# Fitting a minibinder to the UPF0102 protein MARGE09_P2121

The starting design is a 67-residue minibinder that sets its strands and a loop against a helix, a strand edge and the C-terminal tail of its target, UPF0102 protein MARGE09_P2121 from Marinagarivorans. All structures here are computer models, and binding effects are predicted from them, not measured.

Target: MTSRDTGAAAEQLAKHFLEQQGFSFVAENYHCPQGEIDLVFKRQQQWLFVEVKNRKNTHFGTPAEWVTKTKQRKIILSTQHFIAERAVPSSAQIRFDVIGIINLEASSIEWIQNAFLAN

Starting binder: MLSEEEIEKQIEEQVIEQIKELGLDPKDGEIVGLDDYTFIFNNIAIVAVNFKDGTQRQFIVKLKGVQ

Structure prediction before any mutation:
């Protein structure tokens, strides 16, 4: 399995997990000049912009080790681009989540809700 | 072109309105980083609010008159 296939598999595990949590799928692999967003989900007025991280070996770290400040900035800018392009309603509330997965095992999923703020 | 004061006013007004629409009291929320850390892109700001109960919410503000 190539690293591209591993990334796609991890995103599918995260997608299924969020569907089981009652969120509705909106988009995957959104690309814009500022960066990219792995998954977008919503439930009622809440919109989740999700970064998916898959690792081959067990590595315990802080939330900062999962998504760097530079990556957070790119996700925020991409989300602003998404909001404008897709006409996301002004009533929407934004949340940035991180889903960590180890060795493509669904049982290893760690869901970090509200992982970082836009400012 | 909008001044910093006009931008802050629009942010505050829209955030207050959205908090009320959730059935919450705007006095229980405090805007995070309004001064130097609120990023505007494509006339969009994503504005974080800390509530007294310890929860955080992030709202969309669509600025008007920014060209």
């Amino acid at each position: 399995m190539t690293s591209r296939d591993t990334g796609a598999a991890a995103e599918q595990l995260a997608k299924h997990f969020l569907e089981q949590q009652g969120f509705s799928f909106v988009a995957e692999n959104y690309h814009c000049p500022q960066g990219e967003i792995d998954l977008v989900f919503k439930r009622q007025q809440q919109w989740l912009f999700v970064e998916v991280k898959n690792r081959k070996n067990t590595h315990f770290g802080t939330p900062a080790e999962w998504v760097t400040k530079t990556k957070q900035r790119k996700i925020i800018l991409s989300t602003q681009h998404f909001i404008a392009e897709r006409a996301v309603p002004s009533s929407a509330q934004i949340r940035f989540d991180v889903i960590g997965i180890i060795n493509l095992e669904a049982s290893s999923i760690e869901w970090i809700q509200n992982a970082f703020l836009a400012n | 072109m909008l001044s910093e004061e006009e931008i802050e006013k629009q942010i505050e007004e829209q955030v207050i309105e959205q908090i009320k629409e959730l059935g919450l009291d705007p006095k229980d929320g405090e805007i995070v980083g309004l001064d130097d850390y609120t990023f505007i892109f494509n006339n969009i700001a994503i504005v974080a609010v800390n509530f007294k109960d310890g929860t955080q919410r992030q709202f969309i503000v669509k600025l008007k008159g920014v060209q």

Binder Q58 pairs backbones with target I94, while binder I44, I46 and I60 gather around target I83. The binder's loop lays F39 and F41 against the target helix.

## The helix face and strand edge

What does I44F/R57Y/I60Q do, given that I44 touches target Q80 and I83, R57 hydrogen-bonds to target Q93, and I60 meets target I83, V88 and I94? The result is a far poorer predicted binder. Both new rings make scant contact, and Q60 bonds to the target backbone at P89 and A92, probably too little return for the lost hydrophobic packing.

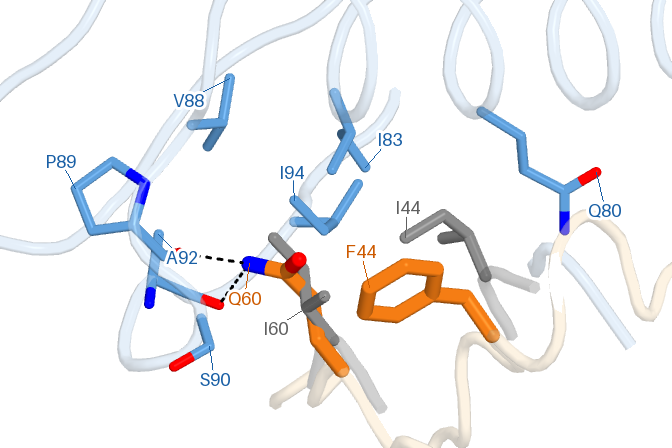
I60Q and I44F near target Q80, I83 and I94, with old side chains gray, new ones orange and target residues blue. Throughout, dashed lines are the polar contacts of just the one model drawn; only those that persist from model to model count as bonds in the text.

How does L22A/D36E fare, when L22 rests on target Q93 and D36 has no steady partner? This is a better predicted binder and becomes the incumbent, the design on which further mutations are made. A22 only grazes target Q93, E36 stays free, and binder F39 trades target N119 for L77. These contacts do not clearly explain the gain.

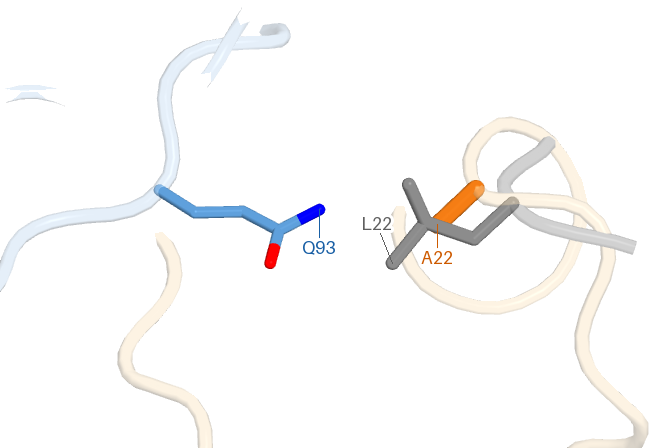
L22A beside target Q93.

## The loop over the target helix

Binder F39 lies across target R73, I76, L77 and Q80, and I44 against target Q80 and I83, so what follows from F39W/I44E? A much poorer predicted binder emerges, with no reliable placement on the target. A charge beside hydrophobic target I83 may be responsible, or the bulk of tryptophan.

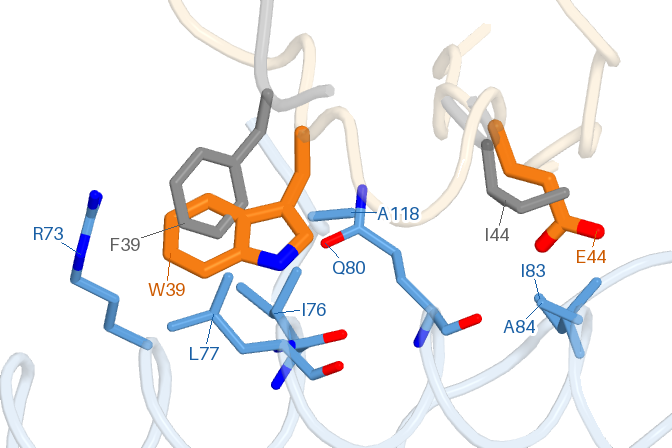
F39W and I44E laid onto the earlier pose, near target R73, L77, Q80 and I83.

What about F41H/F59L, where F41 contacts target Q34, L77, Q80 and H81, and F59 covers target Q93? The design is a poorer predicted binder. H41 keeps those neighbors and hydrogen-bonds to target Q34, but L59 scarcely reaches the target and F39 leaves target L77. The lost packing may outweigh the new bond.

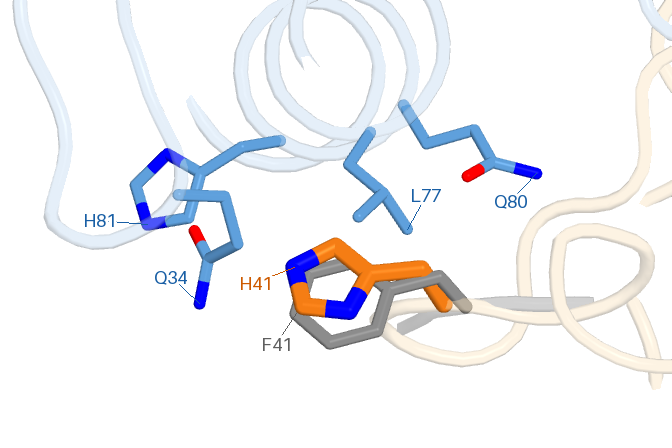
F41H among target Q34, L77, Q80 and H81.

With F39 on the target helix and I40 just brushing target Q80, what does F39M/I40M bring? It gives a poorer predicted binder. M39 still reaches target R73, I76 and L77, and M40 remains marginal. In this loop arrangement, flexible methionine perhaps fits less snugly than a ring.

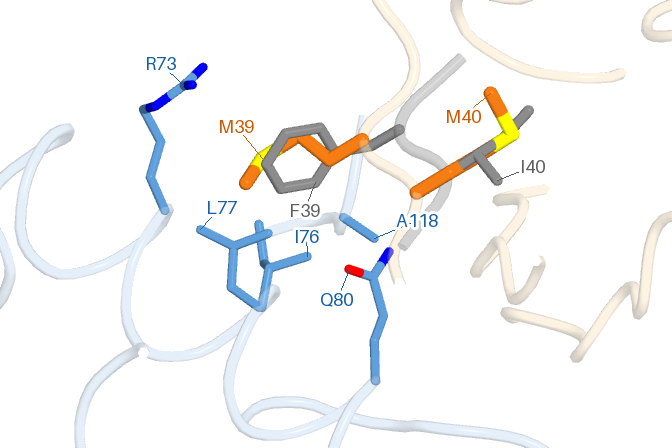
F39M and I40M near target R73, I76, L77 and Q80.

How does F39E/F59T compare, replacing the rings that lean on target R73 and Q93? It is a far poorer predicted binder. E39 forms a salt bridge with target R73 but stops packing against I76 and Q80, while T59 loses target Q93. The charge pair apparently cannot make up for those losses.

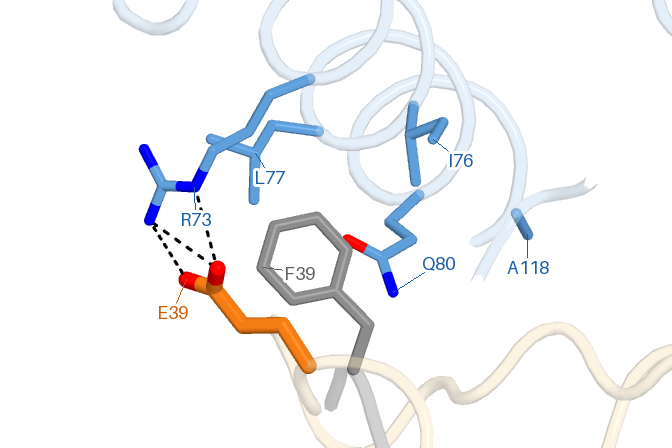
F39E facing target R73, I76, L77 and Q80.

What happens with Q18K/L34V/D35S, when Q18 skims target S90 and S91 and the other two lack stable contacts? The design is a better predicted binder and takes over as incumbent. K18 bonds to the backbone of target S90, V34 grazes the target's tail, and S35 hydrogen-bonds to target Q80. Binder E36 now forms a salt bridge with target R73 and takes over from F39 in making a backbone hydrogen bond to target Q80. This polar network plausibly supplies the gain.

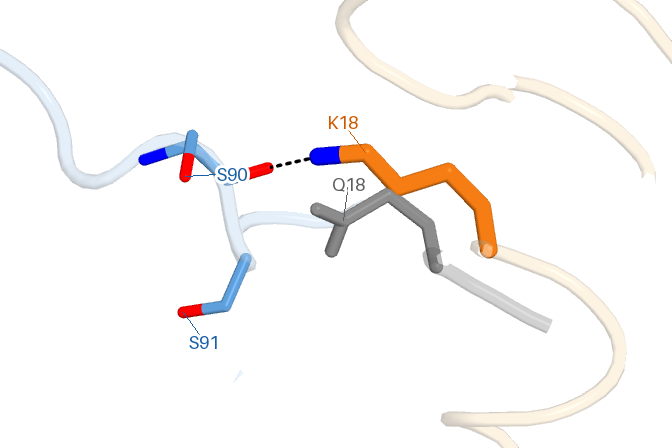
Q18K beside target S90 and S91.

## The strands and the target's tail

Binder A22 lightly touches target Q93 and Q56 rests on target L117, so where does A22P/Q56R lead? To a much poorer predicted binder. R56 keeps target L117 and adds a backbone hydrogen bond with N114, but the binder shifts and the bonds from S35 and E36 vanish. P22, now out of contact, may distort its helix.

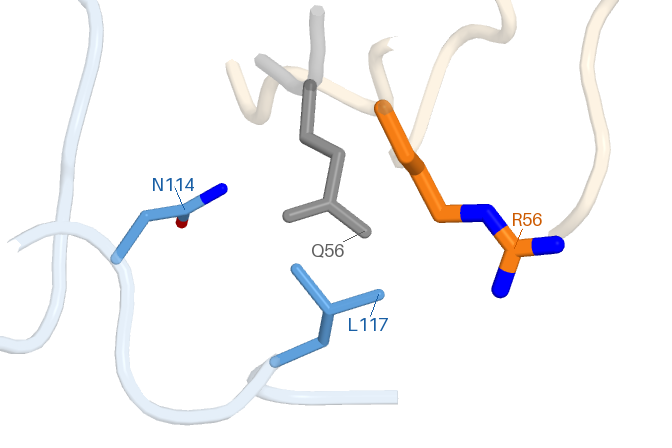
Q56R with target N114 and L117.

What comes of G33K/Q58G, where G33 brushes target A118 and Q58 lies against target I94, F96 and L117? This is a poorer predicted binder. K33 reaches target L117 and A118, while G58 retains only the backbone pairing with target I94. The glutamine's packing and its bond to the target A118 backbone are probably missed.

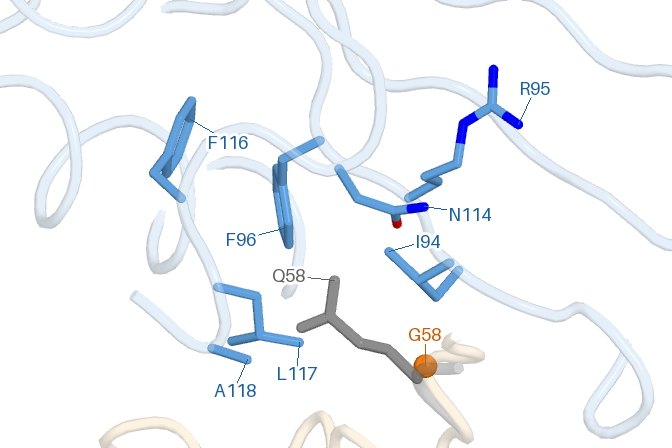
Q58G near target I94, F96, L117 and A118.

## Around target Q80

S35 bonds to target Q80, F41 touches target Q34, Q80 and H81, and I44 meets target I83 and A84; how does S35D/F41Y/I44V do? It is a far poorer predicted binder. D35 moves to target N119, Y41 keeps only target Q34, and V44 swaps target A84 for Q80. Binder positions 35 and 36 both lose their bonds to target Q80, a likely part of the cost.

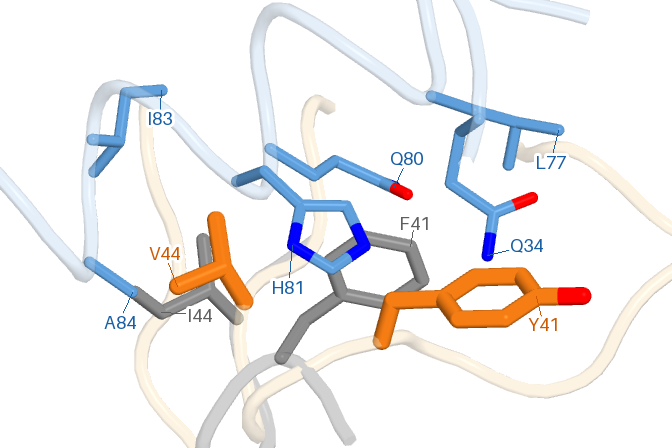
I44V and F41Y near target Q34, Q80, H81 and I83.

What does F39P/F41S do, now that F39 has no steady contact and F41 still meets target Q34, Q80 and H81? It yields a better predicted binder, the new incumbent. P39 makes no lasting contact, and S41 sits against target Q80. The contacts offer no explanation, though proline might steady the loop.

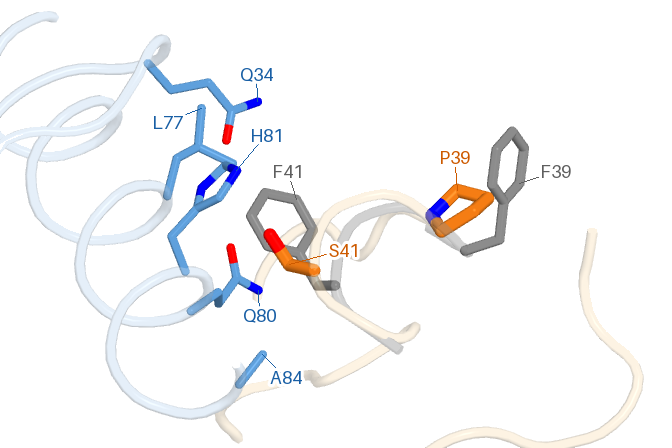
F41S and F39P near target Q34, L77, Q80 and H81.

## The hydrophobic center and its rim

With K18 bonded to the target S90 backbone and A48 against target L117, what is the effect of K18L/A48L? The design is a much poorer predicted binder and has no trustworthy pose. Leucine cannot make lysine's side-chain hydrogen bond, and at position 48 it may crowd the target's tail.

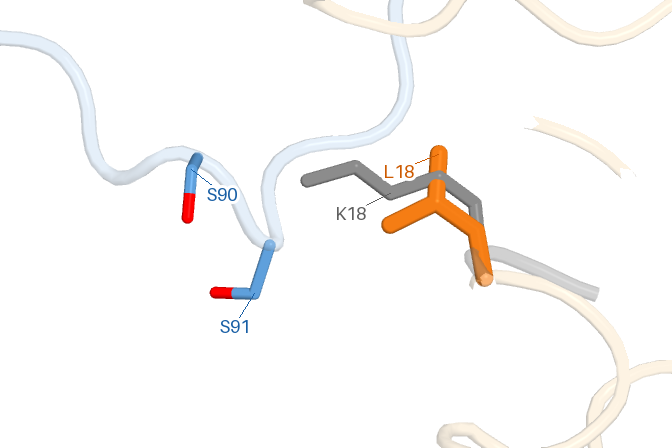
K18L laid onto the earlier pose, beside target S90 and S91.

And I46R/I60E, when both isoleucines contact target I83 and I94, and I46 also reaches T79, Q80 and A118? This too is a far poorer predicted binder. No convincing complex forms in the model, most likely because burying charges in a hydrophobic patch strips them of water without compensation.

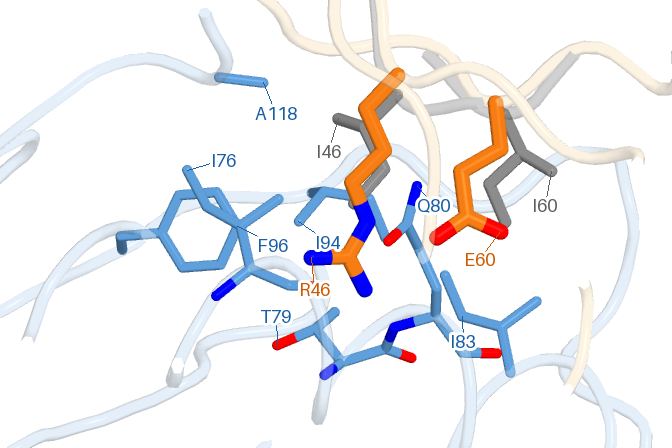
I46R and I60E laid onto the earlier pose, around target T79, I83, I94 and F96.

How does K18L/I44S/N50L turn out, given that K18 bonds to target S90, I44 covers target I83 and A84, and N50 skims target L117? A much poorer predicted binder results, and its position is uncertain. Serine probably leaves the hydrophobic patch uncovered, although K18L, shared with another poorly placed design, could also be responsible.

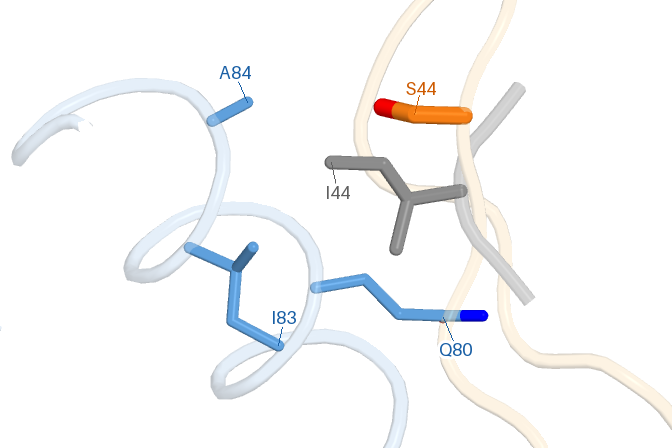
I44S laid onto the earlier pose, by target Q80, I83 and A84.

What changes with A48P/R57L, where A48 touches target L117 and R57 hydrogen-bonds to target Q93? It is a comparable predicted binder, so the incumbent stays. P48 contacts target L117 and A118, and L57 rests on target Q93, suggesting that packing can stand in for the hydrogen bond there.

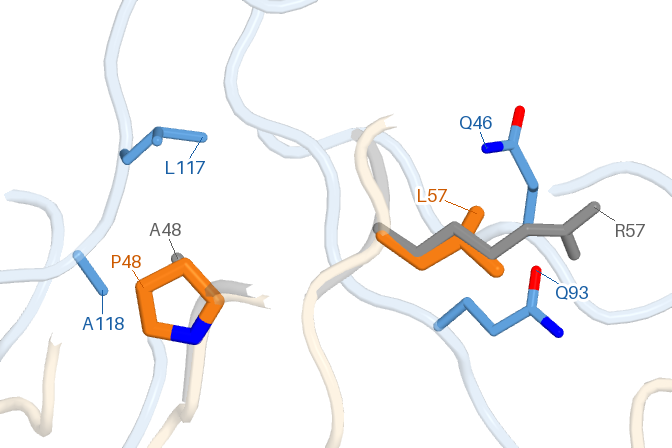
A48P and R57L with target Q46, Q93, L117 and A118.

I40 grazes target H81, Q56 lies on target L117, and Q58 meets target I94, F96 and L117; what does I40V/Q56D/Q58E give? A far poorer predicted binder, lacking a dependable pose. Neighboring negative charges against hydrophobic residues are a likely cause, and glutamate cannot donate a side-chain hydrogen bond as glutamine does.

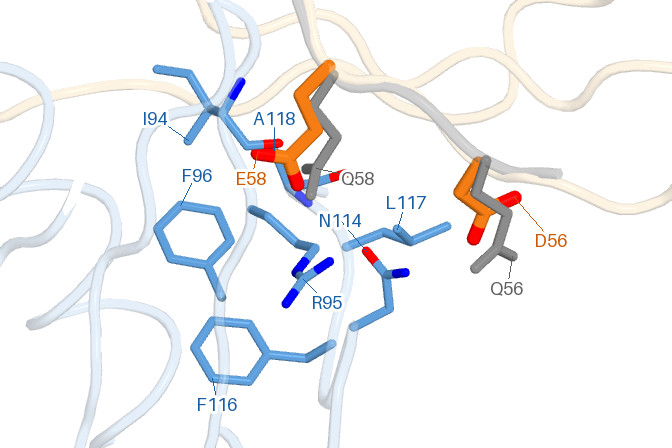
Q58E and Q56D laid onto the earlier pose, near target I94, F96, L117 and A118.

## The loop and its flanking strands

What about V34Y/E36W/A48I, when V34 brushes the target's tail, E36 engages target R73 and Q80, and A48 touches target L117? It is a much poorer predicted binder. I48 keeps target L117, but neither ring finds a partner, the binder shifts, and S35 releases target Q80. Losing the loop's polar anchors may explain this, as may extra bulk at position 48.

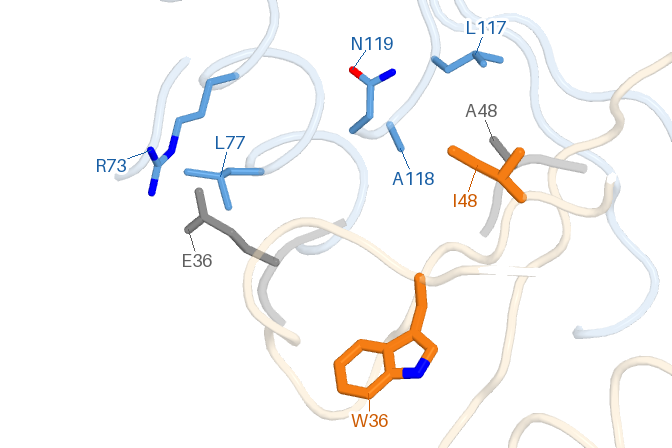
A48I and E36W near target R73, L77, L117 and N119.

Binder S35 hydrogen-bonds to target Q80 and S41 rests against it, so how does S35K/S41D fare? The outcome is a far poorer predicted binder. K35 stretches along target I76, L77 and Q80 without that bond, D41 hardly makes contact, and E36 loses its backbone bond to target Q80. Disrupting this network again seems costly.

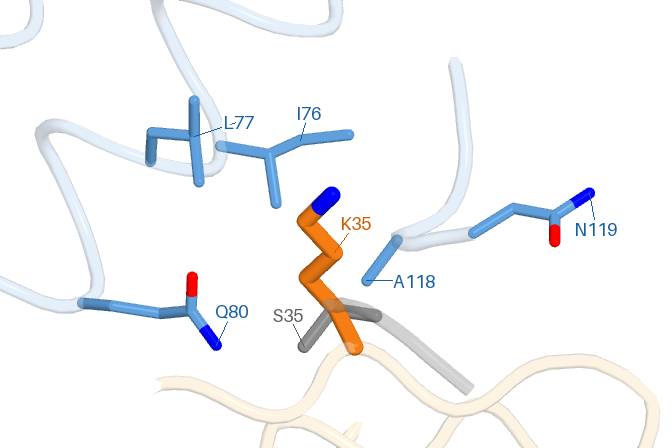
S35K along target I76, L77 and Q80.

What does I40P/N50R do, when I40 only skims target H81 and N50 target L117? The design is about as good a predicted binder as the incumbent and is not carried forward. P40 reaches target Q34, S41 hydrogen-bonds to target Q80, and R50 stays peripheral. Both mutated positions appear to contribute little.

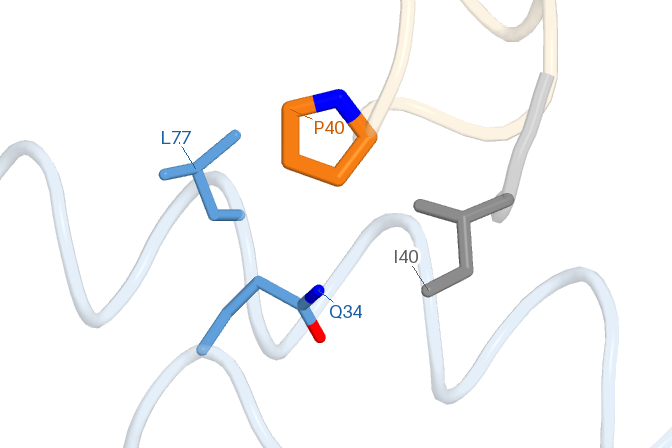
I40P near target Q34 and L77, with the old binder laid onto the new pose.

## The whole interface

The best design carries Q18K/L22A/L34V/D35S/D36E/F39P/F41S. It is a far better predicted binder than the start, with a confidently modelled interface.

Its sequence: MLSEEEIEKQIEEQVIEKIKEAGLDPKDGEIVGVSEYTPISNNIAIVAVNFKDGTQRQFIVKLKGVQ

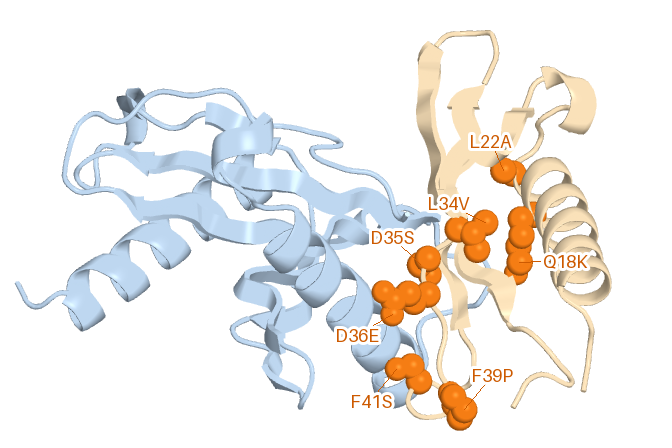
The final complex, with the target pale blue, the binder pale orange and side chains that differ from the start as orange spheres.

Because mutations always come in groups, each position's needs are inferred. The predictions favor a hydrophobic center of binder I44, I46 and I60 over the patch around target I83 and I94. Beside it they favor neutral Q56 and Q58, the latter paired with the target strand, and a compact residue at 48 against target L117. Binder F59 covers target Q93, where either arginine or leucine at 57 seems acceptable.

Around that center, the predictions favor specific polar contacts: binder S35 and the E36 backbone to target Q80, the E36 side chain to target R73, and K18 to the target S90 backbone. With these in place, proline and serine together are preferred to the rings at binder 39 and 41. The models argue against charged or polar replacements for the central isoleucines, charges at 35, 56 or 58, bulk at 48, proline at 22, and changes that pull the loop away from target Q80.